# Mutating a minibinder against an endoribonuclease L-PSP/chorismate mutase-like domain-containing protein

The target is an endoribonuclease L-PSP/chorismate mutase-like domain-containing protein from Hyphomicrobiales.

Target sequence: MNKFNLPDPVPANGNYTPYHIDGNLIYISGQLPIRDGKLVTTAGDNSFVEIAQLQMEIVTLNILSHVMSAVDGDKNRIKSCVKLTAYLVPPEGFFEHALISNIGSDMINDFLKPPQNHTRTTIGIKSLPLGSLVEADAIFKITE

Starting binder sequence: DPVYAFRFKTEEDAEAFAEELEEWAEENGYDVEVVGDPDPDEPIELVLFMGIVYAFALLKRRR

Co-folded model of the target and the binder:
């Protein structure tokens, strides 16, 4: 499963950069589940888990598109993910946050097949822009 | 106006769905755009990731 084409990197919406390289680390700004400036969601009546898992997929694709841009398309320069931080807007009574962030972790691991898993934080918050249910940021390690 | 995402196992299935969605939209009073910039050899731009094909569509009800 080596075939991929990632979406175009989503530009920053503000006075900051989508990523910042410092030495052998790439810091990725929080990504939202958007394409062409619009919220991505499921069609029809879907559960929180179904919608949030899709949105985590889109967020992770957006993270990976920025990492690939940062290494000028040379995937072999990406050693590993160091940290994934996920921010969720769950309904009252939902406490299975890892069901959502595991999607992002699985995609990163499938893409990179790193020798070591990344660290992770997943937390619930009150709201995200556009009514998003998921945001995430990440740090990656690269070769020079 | 959100973007709707759909998952498929193959590019052929995604392309067939896009055609059916456009036909459905025409019959039901929607304008639809499958998101992507088609090129002559691949008329629908799709996102491919680790055995999953993502297609994206905008739906707008006609005035």
């Amino acid at each position: 499963m080596n075939k991929f084409n990632l979406p175009d990197p989503v530009p920053a919406n503000g006075n900051y950069t989508p990523y910042h390289i410092d030495g052998n680390l790439i810091y990725i700004s929080g990504q939202l589940p958007i394409r062409d400036g619009k919220l991505v969601t499921t069609a029809g009546d879907n559960s929180f888990v179904e919608i949030a898992q899709l949105q985590m997929e889109i967020v992770t694709l957006n993270i990976l598109s920025h990492v690939m841009s940062a290494v000028d398309g040379d995937k072999n320069r990406i050693k590993s993910c160091v940290k994934l931080t996920a921010y969720l807007v769950p309904p009252e009574g939902f406490f299975e946050h890892a069901l959502i962030s595991n999607i992002g972790s699985d995609m990163i691991n499938d893409f990179l097949k790193p020798p070591q898993n990344h660290t992770r934080t997943t937390i619930g918050i009150k709201s995200l822009p556009l009514g998003s249910l998921v945001e995430a940021d990440a740090i990656f390690k690269i070769t020079e | 106006d959100p973007v709707y995402a759909f998952r498929f196992k193959t590019e052929e299935d995604a392309e067939a769905f896009a055609e059916e969605l456009e036909e459905w939209a025409e019959e039901n009073g929607y304008d639809v755009e499958v998101v992507g910039d088609p090129d002559p050899d691949e008329p629908i731009e799709l996102v491919l990731f680790m055995g999953i094909v993502y297609a994206f569509a905008l739906l707008k009800r006609r005035r």

All structures and outcomes here are a model's predictions, unverified by experiment.

## Trial 1: Leu46→Gly + Tyr54→Phe

In the starting binder, the first parent sequence, Leu46 hydrogen-bonds through its backbone to target Asn5, while Tyr54 hydrogen-bonds to target Glu57 and lies against it and Leu61. Computed binding goes down sharply, and the mutations are dropped. Phe54 keeps the packing but lacks the hydrogen-bonding hydroxyl, and Gly46, which may loosen its strand, only grazes Asn5. Either could be responsible.

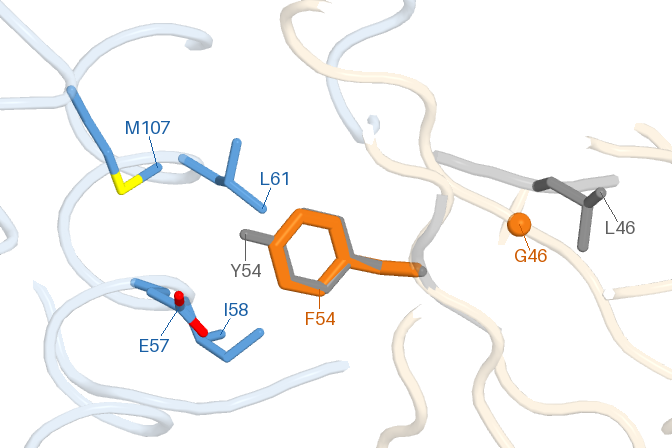
Leu46→Gly + Tyr54→Phe with target Glu57, Ile58, Leu61 and Met107; old side chains are gray, new ones orange and target residues blue. Each close-up shows one of several predicted models, with close polar atoms joined by dashes; the text follows the consensus of the predictions, so the two can differ.

## Trial 2: Leu48→Arg + Met50→Gly

Binder Leu48 touches target Lys3, Phe4 and Asn5, pairing backbones with Asn5; Met50 rests on target Asp110. The change is computed to be favorable and becomes the parent sequence. Arg48 keeps the Lys3 and Asn5 contacts, Gly50 forms a backbone hydrogen bond with Lys3, and binder Phe49 now reaches Phe4. Extended backbone pairing along the target's N-terminal segment may explain the gain.

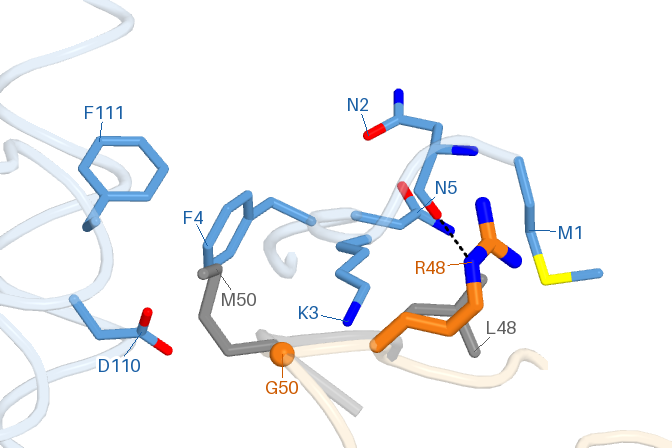
Leu48→Arg + Met50→Gly with target Lys3, Phe4, Asn5 and Asp110.

## Trial 3: Glu45→Asn + Phe56→Ala

Binder Glu45 brushes target Arg35, and Phe56 covers target Arg35, Val40 and Ile58. The variant is a poorer predicted binder and is set aside. Asn45 gains a hydrogen bond to target Asn5, but Ala56 makes no lasting contact. Uncovering a hydrophobic patch probably costs more than the polar bond returns.

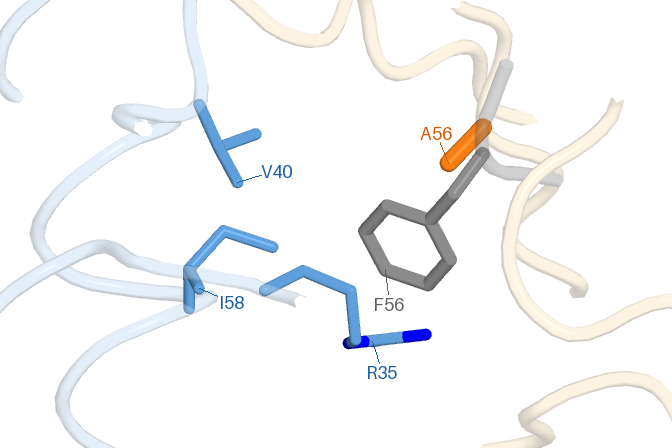
Phe56→Ala with target Arg35, Val40 and Ile58.

## Trial 4: Arg7→Leu + Gly50→Glu + Phe56→Asp

Binder Arg7 lies on target Leu54 and forms a salt bridge with Glu57. Gly50 pairs with target Lys3, and Phe56 covers the Val40 and Ile58 patch. The combination is computed to be strongly unfavorable, leaving the parent sequence in place. The model finds no reliable placement, though removing a salt bridge and presenting a carboxylate to nonpolar residues are both plausible penalties.

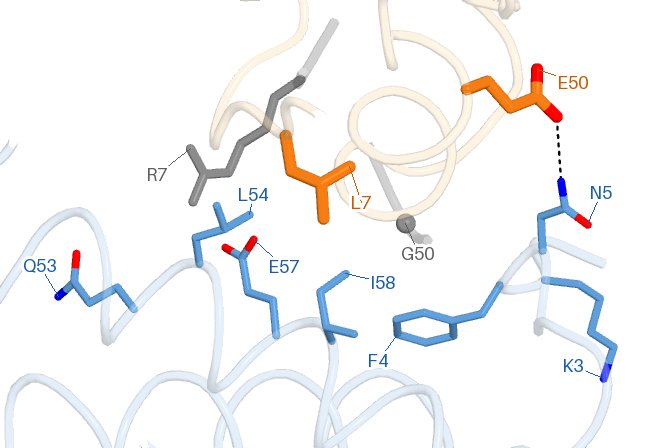
Arg7→Leu + Gly50→Glu with target Lys3, Phe4, Leu54 and Glu57.

## Trial 5: Arg7→Tyr + Glu45→Val + Phe49→Leu

Binder Arg7 bridges to target Glu57, and Glu45 skims target Arg35. Phe49 sits among target Phe4, Leu6, Leu61, Leu64, Met107 and Phe111. This much poorer predicted binder is discarded. Its position on the target is uncertain, but leucine may underfill the hydrophobic pocket, and tyrosine cannot supply arginine's charge.

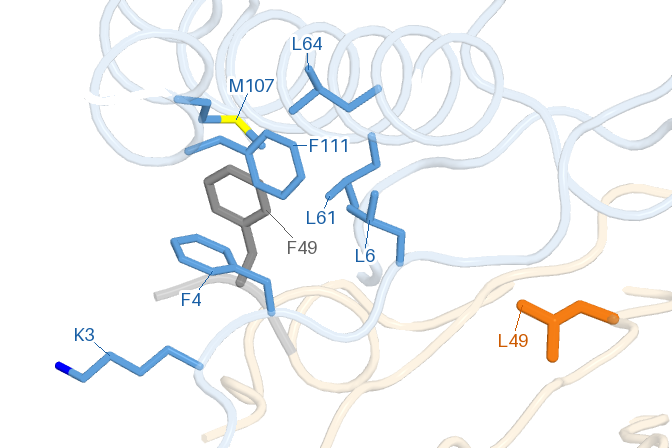
Phe49→Leu laid onto the parent's pose, with target Phe4, Leu6, Leu61, Leu64, Met107 and Phe111.

## Trial 6: Arg48→Glu + Tyr54→Asp

Binder Arg48 runs along target Lys3 and Asn5, and Tyr54 meets target Glu57 and Leu61. Computed binding goes down steeply, so neither mutation is kept. No dependable complex emerges. Asp54 would remove the ring from Leu61 and bring negative charge near Glu57, although the charge reversal at 48 may also matter.

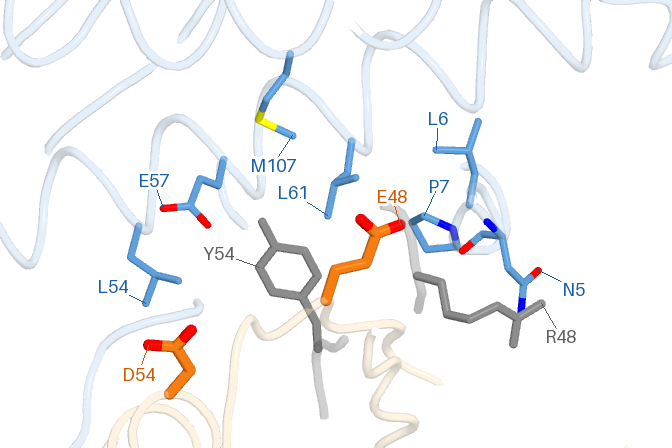
Arg48→Glu + Tyr54→Asp laid onto the parent's pose, with target Asn5, Glu57 and Leu61.

## Trial 7: Pro2→Val + Pro38→Gly + Leu58→Arg

Binder Pro2 touches target Thr41, Leu58 touches target Lys38, and loop residue Pro38 has no stable contact. The result is a better predicted binder, and all three mutations carry forward. Val2 reaches target Leu39 as well as Thr41, and binder Asp1 gains a salt bridge with Lys38. Gly38 stays free of the target. The N-terminal gains may outweigh placing Arg58 near the like-charged Lys38, but no mutation is tested alone.

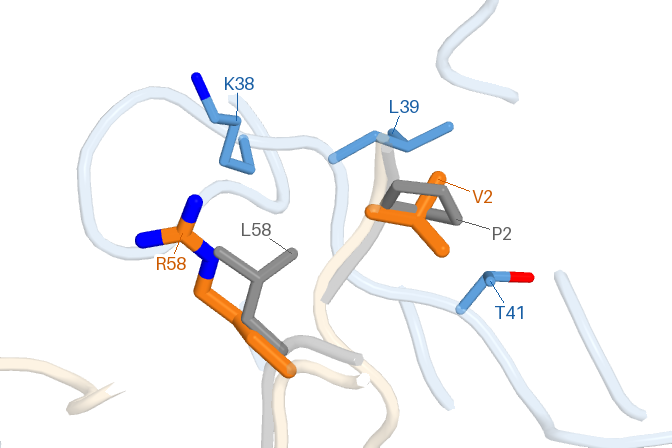
Pro2→Val + Leu58→Arg with target Lys38, Leu39 and Thr41.

## Trial 8: Asp1→Gln + Tyr4→Ala

Binder Asp1 makes that salt bridge, while Tyr4 spreads over target Thr41, Thr42 and Ala43. The pair is computed to be unfavorable and is dropped. Gln1 still touches target Lys38 but carries no charge, and Ala4 scarcely reaches Thr41. Both the lost ion pair and the lost aromatic surface could contribute.

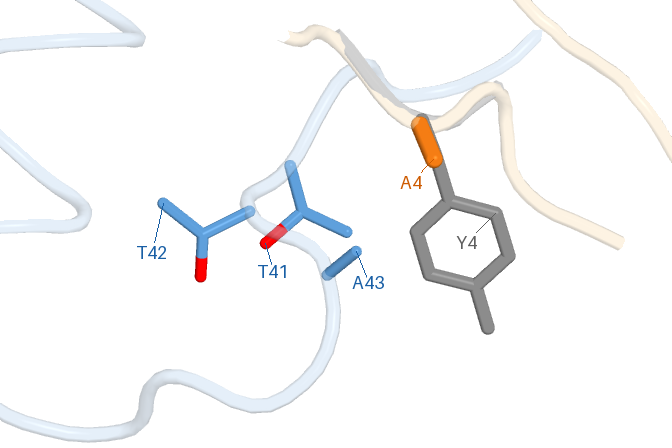
Tyr4→Ala with target Thr41, Thr42 and Ala43.

## Trial 9: Phe6→Ile + Phe49→Trp + Phe56→Met

Binder Phe6 rests on target Ala43, Phe49 fills the hydrophobic pocket, and Phe56 now covers target Val40 and Ile58. Computed binding goes down greatly, and the parent sequence stays. Ile6 loses its contact, and Met56 touches only target Arg35. Trp49 meets the same residues as phenylalanine, so any crowding is conjecture; the losses at 6 and 56 might suffice.

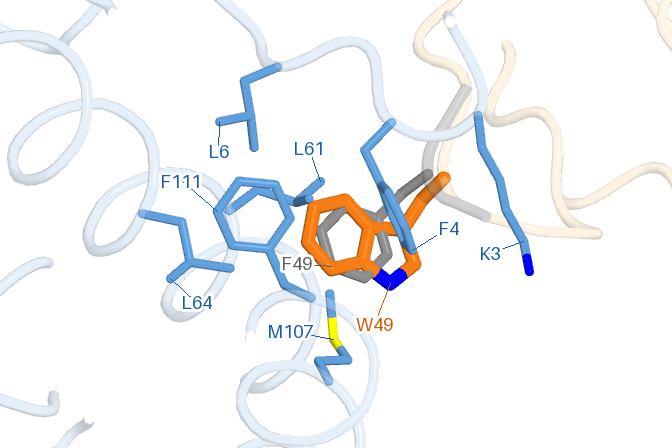
Phe49→Trp with target Phe4, Leu6, Leu61, Leu64, Met107 and Phe111.

## Trial 10: Val47→Asn + Arg58→Phe

Binder Val47 lightly touches target Asn5 and Pro7, and Arg58 sits near target Lys38. The variant, a poorer predicted binder, is not retained. Phe58 settles against target Arg35 and Asp36, but binder Asp1 loses its salt bridge and binder Gly36 its backbone hydrogen bond to Asp36. Asn47 only grazes Asn5. The new packing apparently fails to offset these losses.

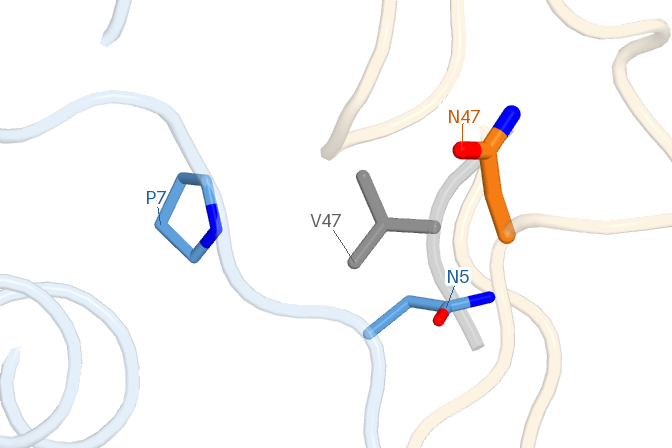
Val47→Asn with target Asn5 and Pro7.

## Trial 11: Glu20→Ala + Val47→Ile

Binder Glu20 lies in a helix without persistent target contact, and Val47 just reaches target Asn5 and Pro7. Computed binding goes up, making this the parent sequence. Ile47 fits against target Asn5, Leu6 and Pro7, probably because it adds reach while keeping a branched shape suited to a strand. Ala20 makes no lasting contact, though it could help by stabilizing the helix.

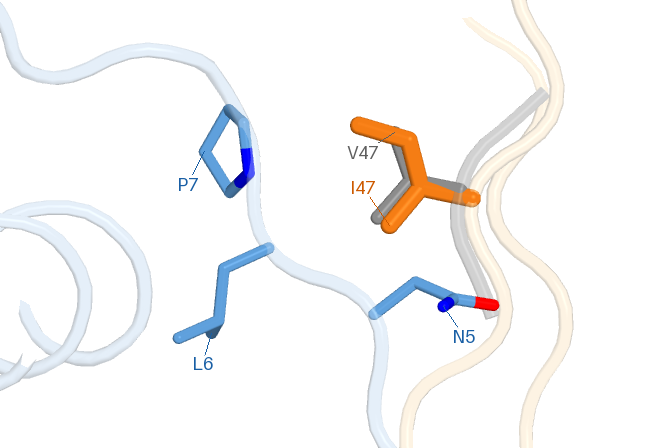
Val47→Ile with target Asn5, Leu6 and Pro7.

## Trial 12: Val3→Phe + Arg48→Pro

Binder Val3 touches target Lys38 and Val40 and pairs backbones with Leu39 and Thr41. Arg48 touches target Lys3 and pairs with Asn5. These mutations are computed to be unfavorable and are left behind. Backbone pairing survives at both sites, but Phe3 trades Val40 for target Arg35. That exchange, or proline straining its strand, may outweigh a new salt bridge from binder Glu11 to Lys3.

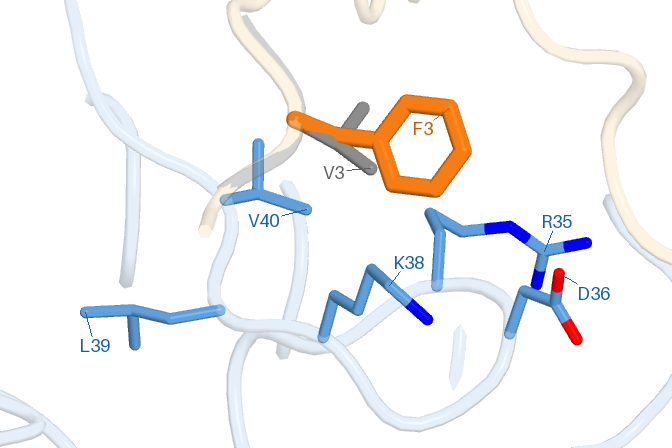
Val3→Phe with target Arg35, Lys38, Leu39 and Val40.

## Trial 13: Arg48→Lys + Phe56→Met

Binder Arg48 leans on target Lys3, and Phe56 on target Val40 and Ile58. Computed binding goes down, and the parent sequence stands. Lys48 leaves Lys3 and hydrogen-bonds to the backbone of target Asn2, while Met56 retains only Ile58. Binder Ile47 also slips off target Asn5 and Leu6. Conserving charge and hydrophobicity seems insufficient when shape changes.

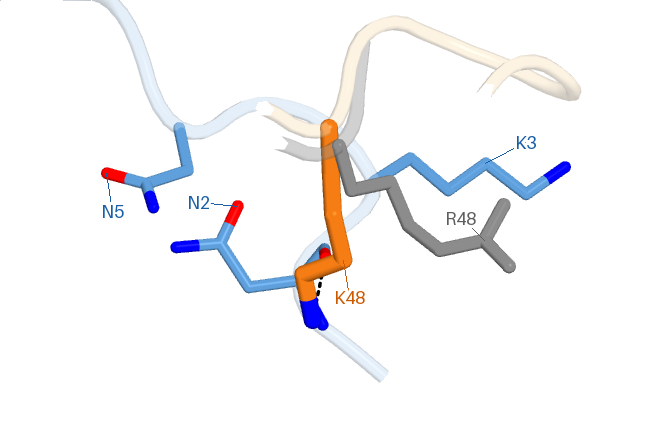
Arg48→Lys with target Asn2, Lys3 and Asn5.

## Trial 14: Ala5→Val + Ile47→Gln + Tyr54→Trp

Binder Ala5 pairs with target Thr41 and touches Leu54. Ile47 lies along target Asn5 to Pro7, and Tyr54 hydrogen-bonds to target Glu57. The variant is a far poorer predicted binder and is discarded. The model cannot place it with confidence. Added bulk at 5 or 54 could crowd the interface, and glutamine may suit the largely nonpolar surface opposite 47 poorly.

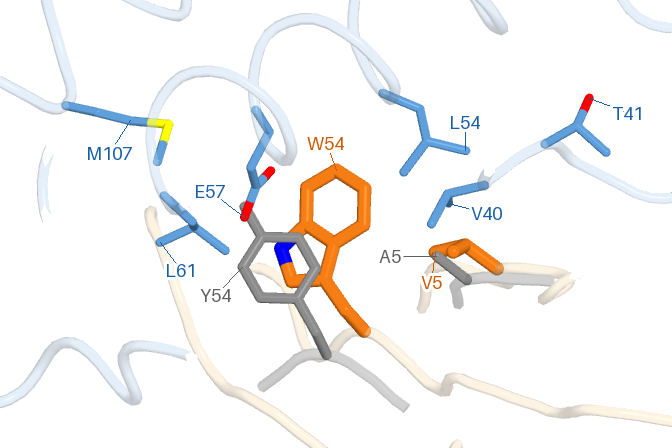
Ala5→Val + Tyr54→Trp with target Thr41, Leu54, Glu57 and Leu61.

## Trial 15: Val35→Leu + Gly50→Leu

Binder Val35 skims target Arg35 and Asp36, and Gly50 pairs with target Lys3. The change is computed to be unfavorable and is not carried forward. Leu35 gains packing on Asp36, and Leu50 keeps its backbone bond while reaching target Asp110. However, binder Ile47 loses target Asn5 and Leu6, and Arg48 loses Lys3, suggesting that the added bulk disturbs the neighboring strand.

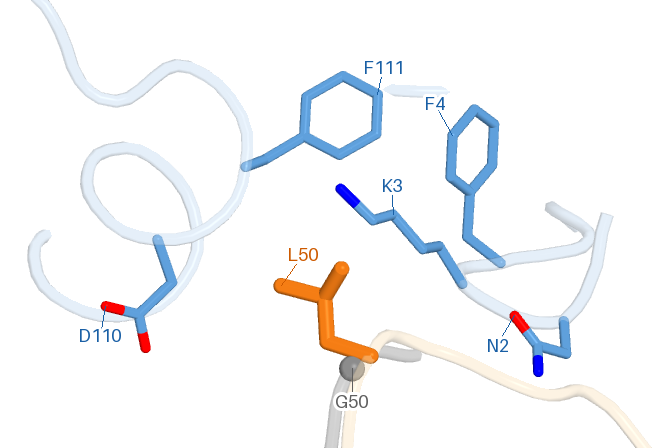
Gly50→Leu with target Lys3, Phe4 and Asp110.

## Trial 16: Arg48→Lys + Gly50→Thr

Both binder residues meet target Lys3, Arg48 by packing and Gly50 by backbone pairing. Computed binding goes down markedly, leaving the parent sequence unchanged. Lys48 keeps only its backbone bond to target Asn5, while Thr50 keeps its own to Lys3 and touches target Asp110. These modest shifts hardly explain so large a drop; threonine may fit the loop's backbone poorly.

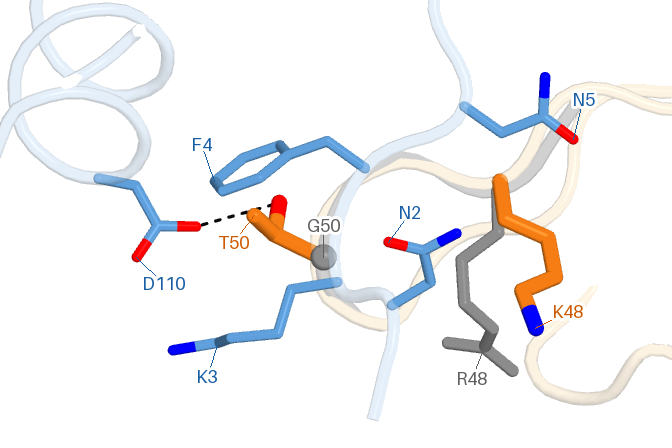
Arg48→Lys + Gly50→Thr with target Lys3, Asn5 and Asp110.

## Trial 17: Ala5→Glu + Asp37→Asn + Glu45→Asn

Binder Ala5 is tucked against target Leu54, Asp37 lies near the like-charged target Asp8, and Glu45 now forms a salt bridge with target Arg35. The set is computed to be highly unfavorable and is dropped. No trustworthy binding geometry results. Any relief of repulsion at 37 is presumably outweighed by a carboxylate beside Leu54, the missing salt bridge, or both.

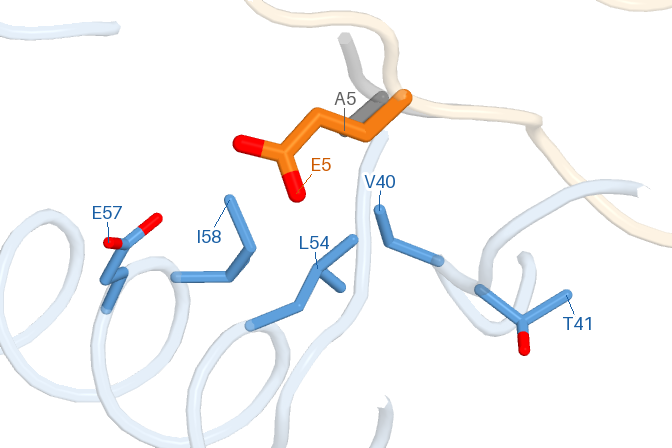
Ala5→Glu with target Thr41, Leu54 and Glu57.

## Trial 18: Arg7→Gly + Phe56→Met

Binder Arg7 engages target Leu54 and Glu57, and Phe56 covers target Val40 and Ile58. This is a much poorer predicted binder, so the parent sequence remains. Its docking is unresolved. Met56 accompanied a smaller decline in trial 13, which hints that losing arginine's charge and packing, or putting glycine in a strand, adds substantial harm.

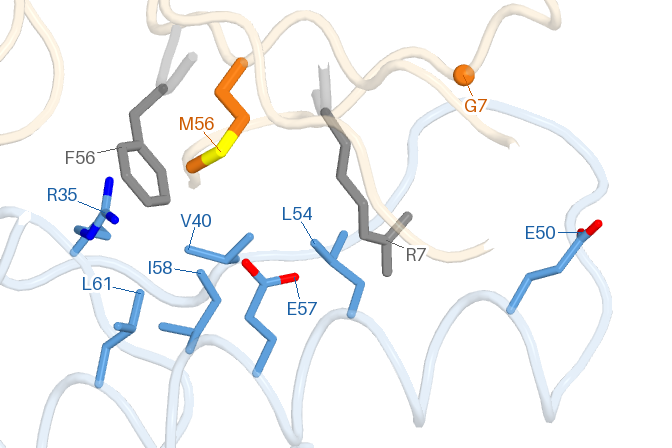
Arg7→Gly + Phe56→Met with target Val40, Leu54, Glu57 and Ile58.

## Trial 19: Val35→Tyr + Gly50→Ala

Binder Val35 sits loosely beside target Arg35 and Asp36, and Gly50 pairs with target Lys3. Computed binding goes down sharply, and the mutations are dropped. Ala50 preserves the backbone bond, Tyr35 merely brushes Arg35, and binder Gly36 loses its bond to Asp36. The contacts explain little of the drop's size, though a backbone shape at 50 that favors glycine would fit every substitution tried there.

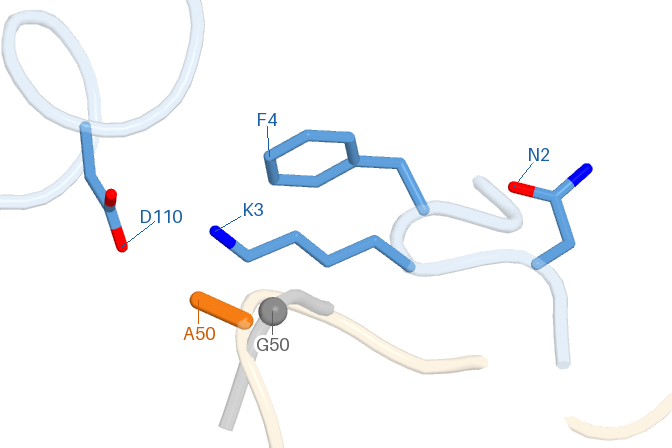
Gly50→Ala with target Lys3, Phe4 and Asp110.

## The resulting design

The best design comes from trial 11 and carries Pro2→Val + Glu20→Ala + Pro38→Gly + Val47→Ile + Leu48→Arg + Met50→Gly + Leu58→Arg. It is a far better predicted binder than the starting sequence, with a confidently modelled interface.

Final binder sequence: DVVYAFRFKTEEDAEAFAEALEEWAEENGYDVEVVGDGDPDEPIELIRFGGIVYAFARLKRRR

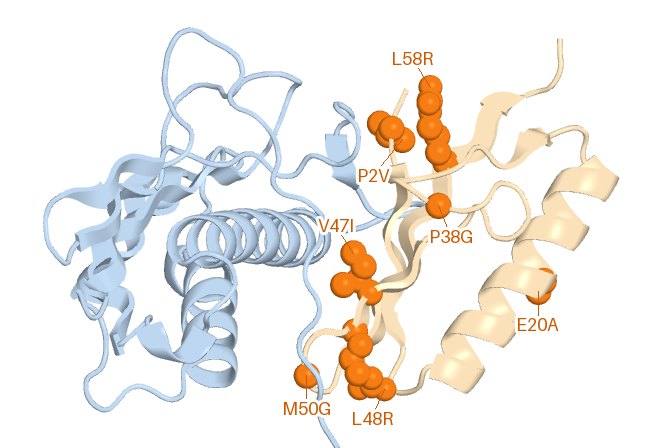
The whole final complex, with the target pale blue, the binder pale orange and side chains that differ from the start as orange spheres.

## What the predictions favor for this target

Because mutations came in groups, single-position preferences are inferences. The predictions favor backbone pairing along two target segments: binder Val3 and Ala5 with target Leu39 and Thr41, and binder Arg48 and Gly50 with target Asn5 and Lys3.

Hydrophobic side chains fill in around this frame. Binder Phe49 occupies the pocket of target Phe4, Leu6, Leu61, Leu64, Met107 and Phe111, and Phe56 covers target Val40 and Ile58. Binder Ile47 suits target Asn5 to Pro7, while Val2, Tyr4 and Phe6 line target Leu39 and Thr41 to Ala43. Target Glu57 appears to want both a positive partner, binder Arg7, and a hydroxyl on a ring, binder Tyr54. Binder Glu45 complements target Arg35.

The predictions argue against enlarging binder Val3, Ala5 or Gly50, putting polar amides at 47, and placing acids at 5, 54 or 56. Even mild swaps, such as lysine for Arg48 or methionine for Phe56, appear only in poorer predicted binders.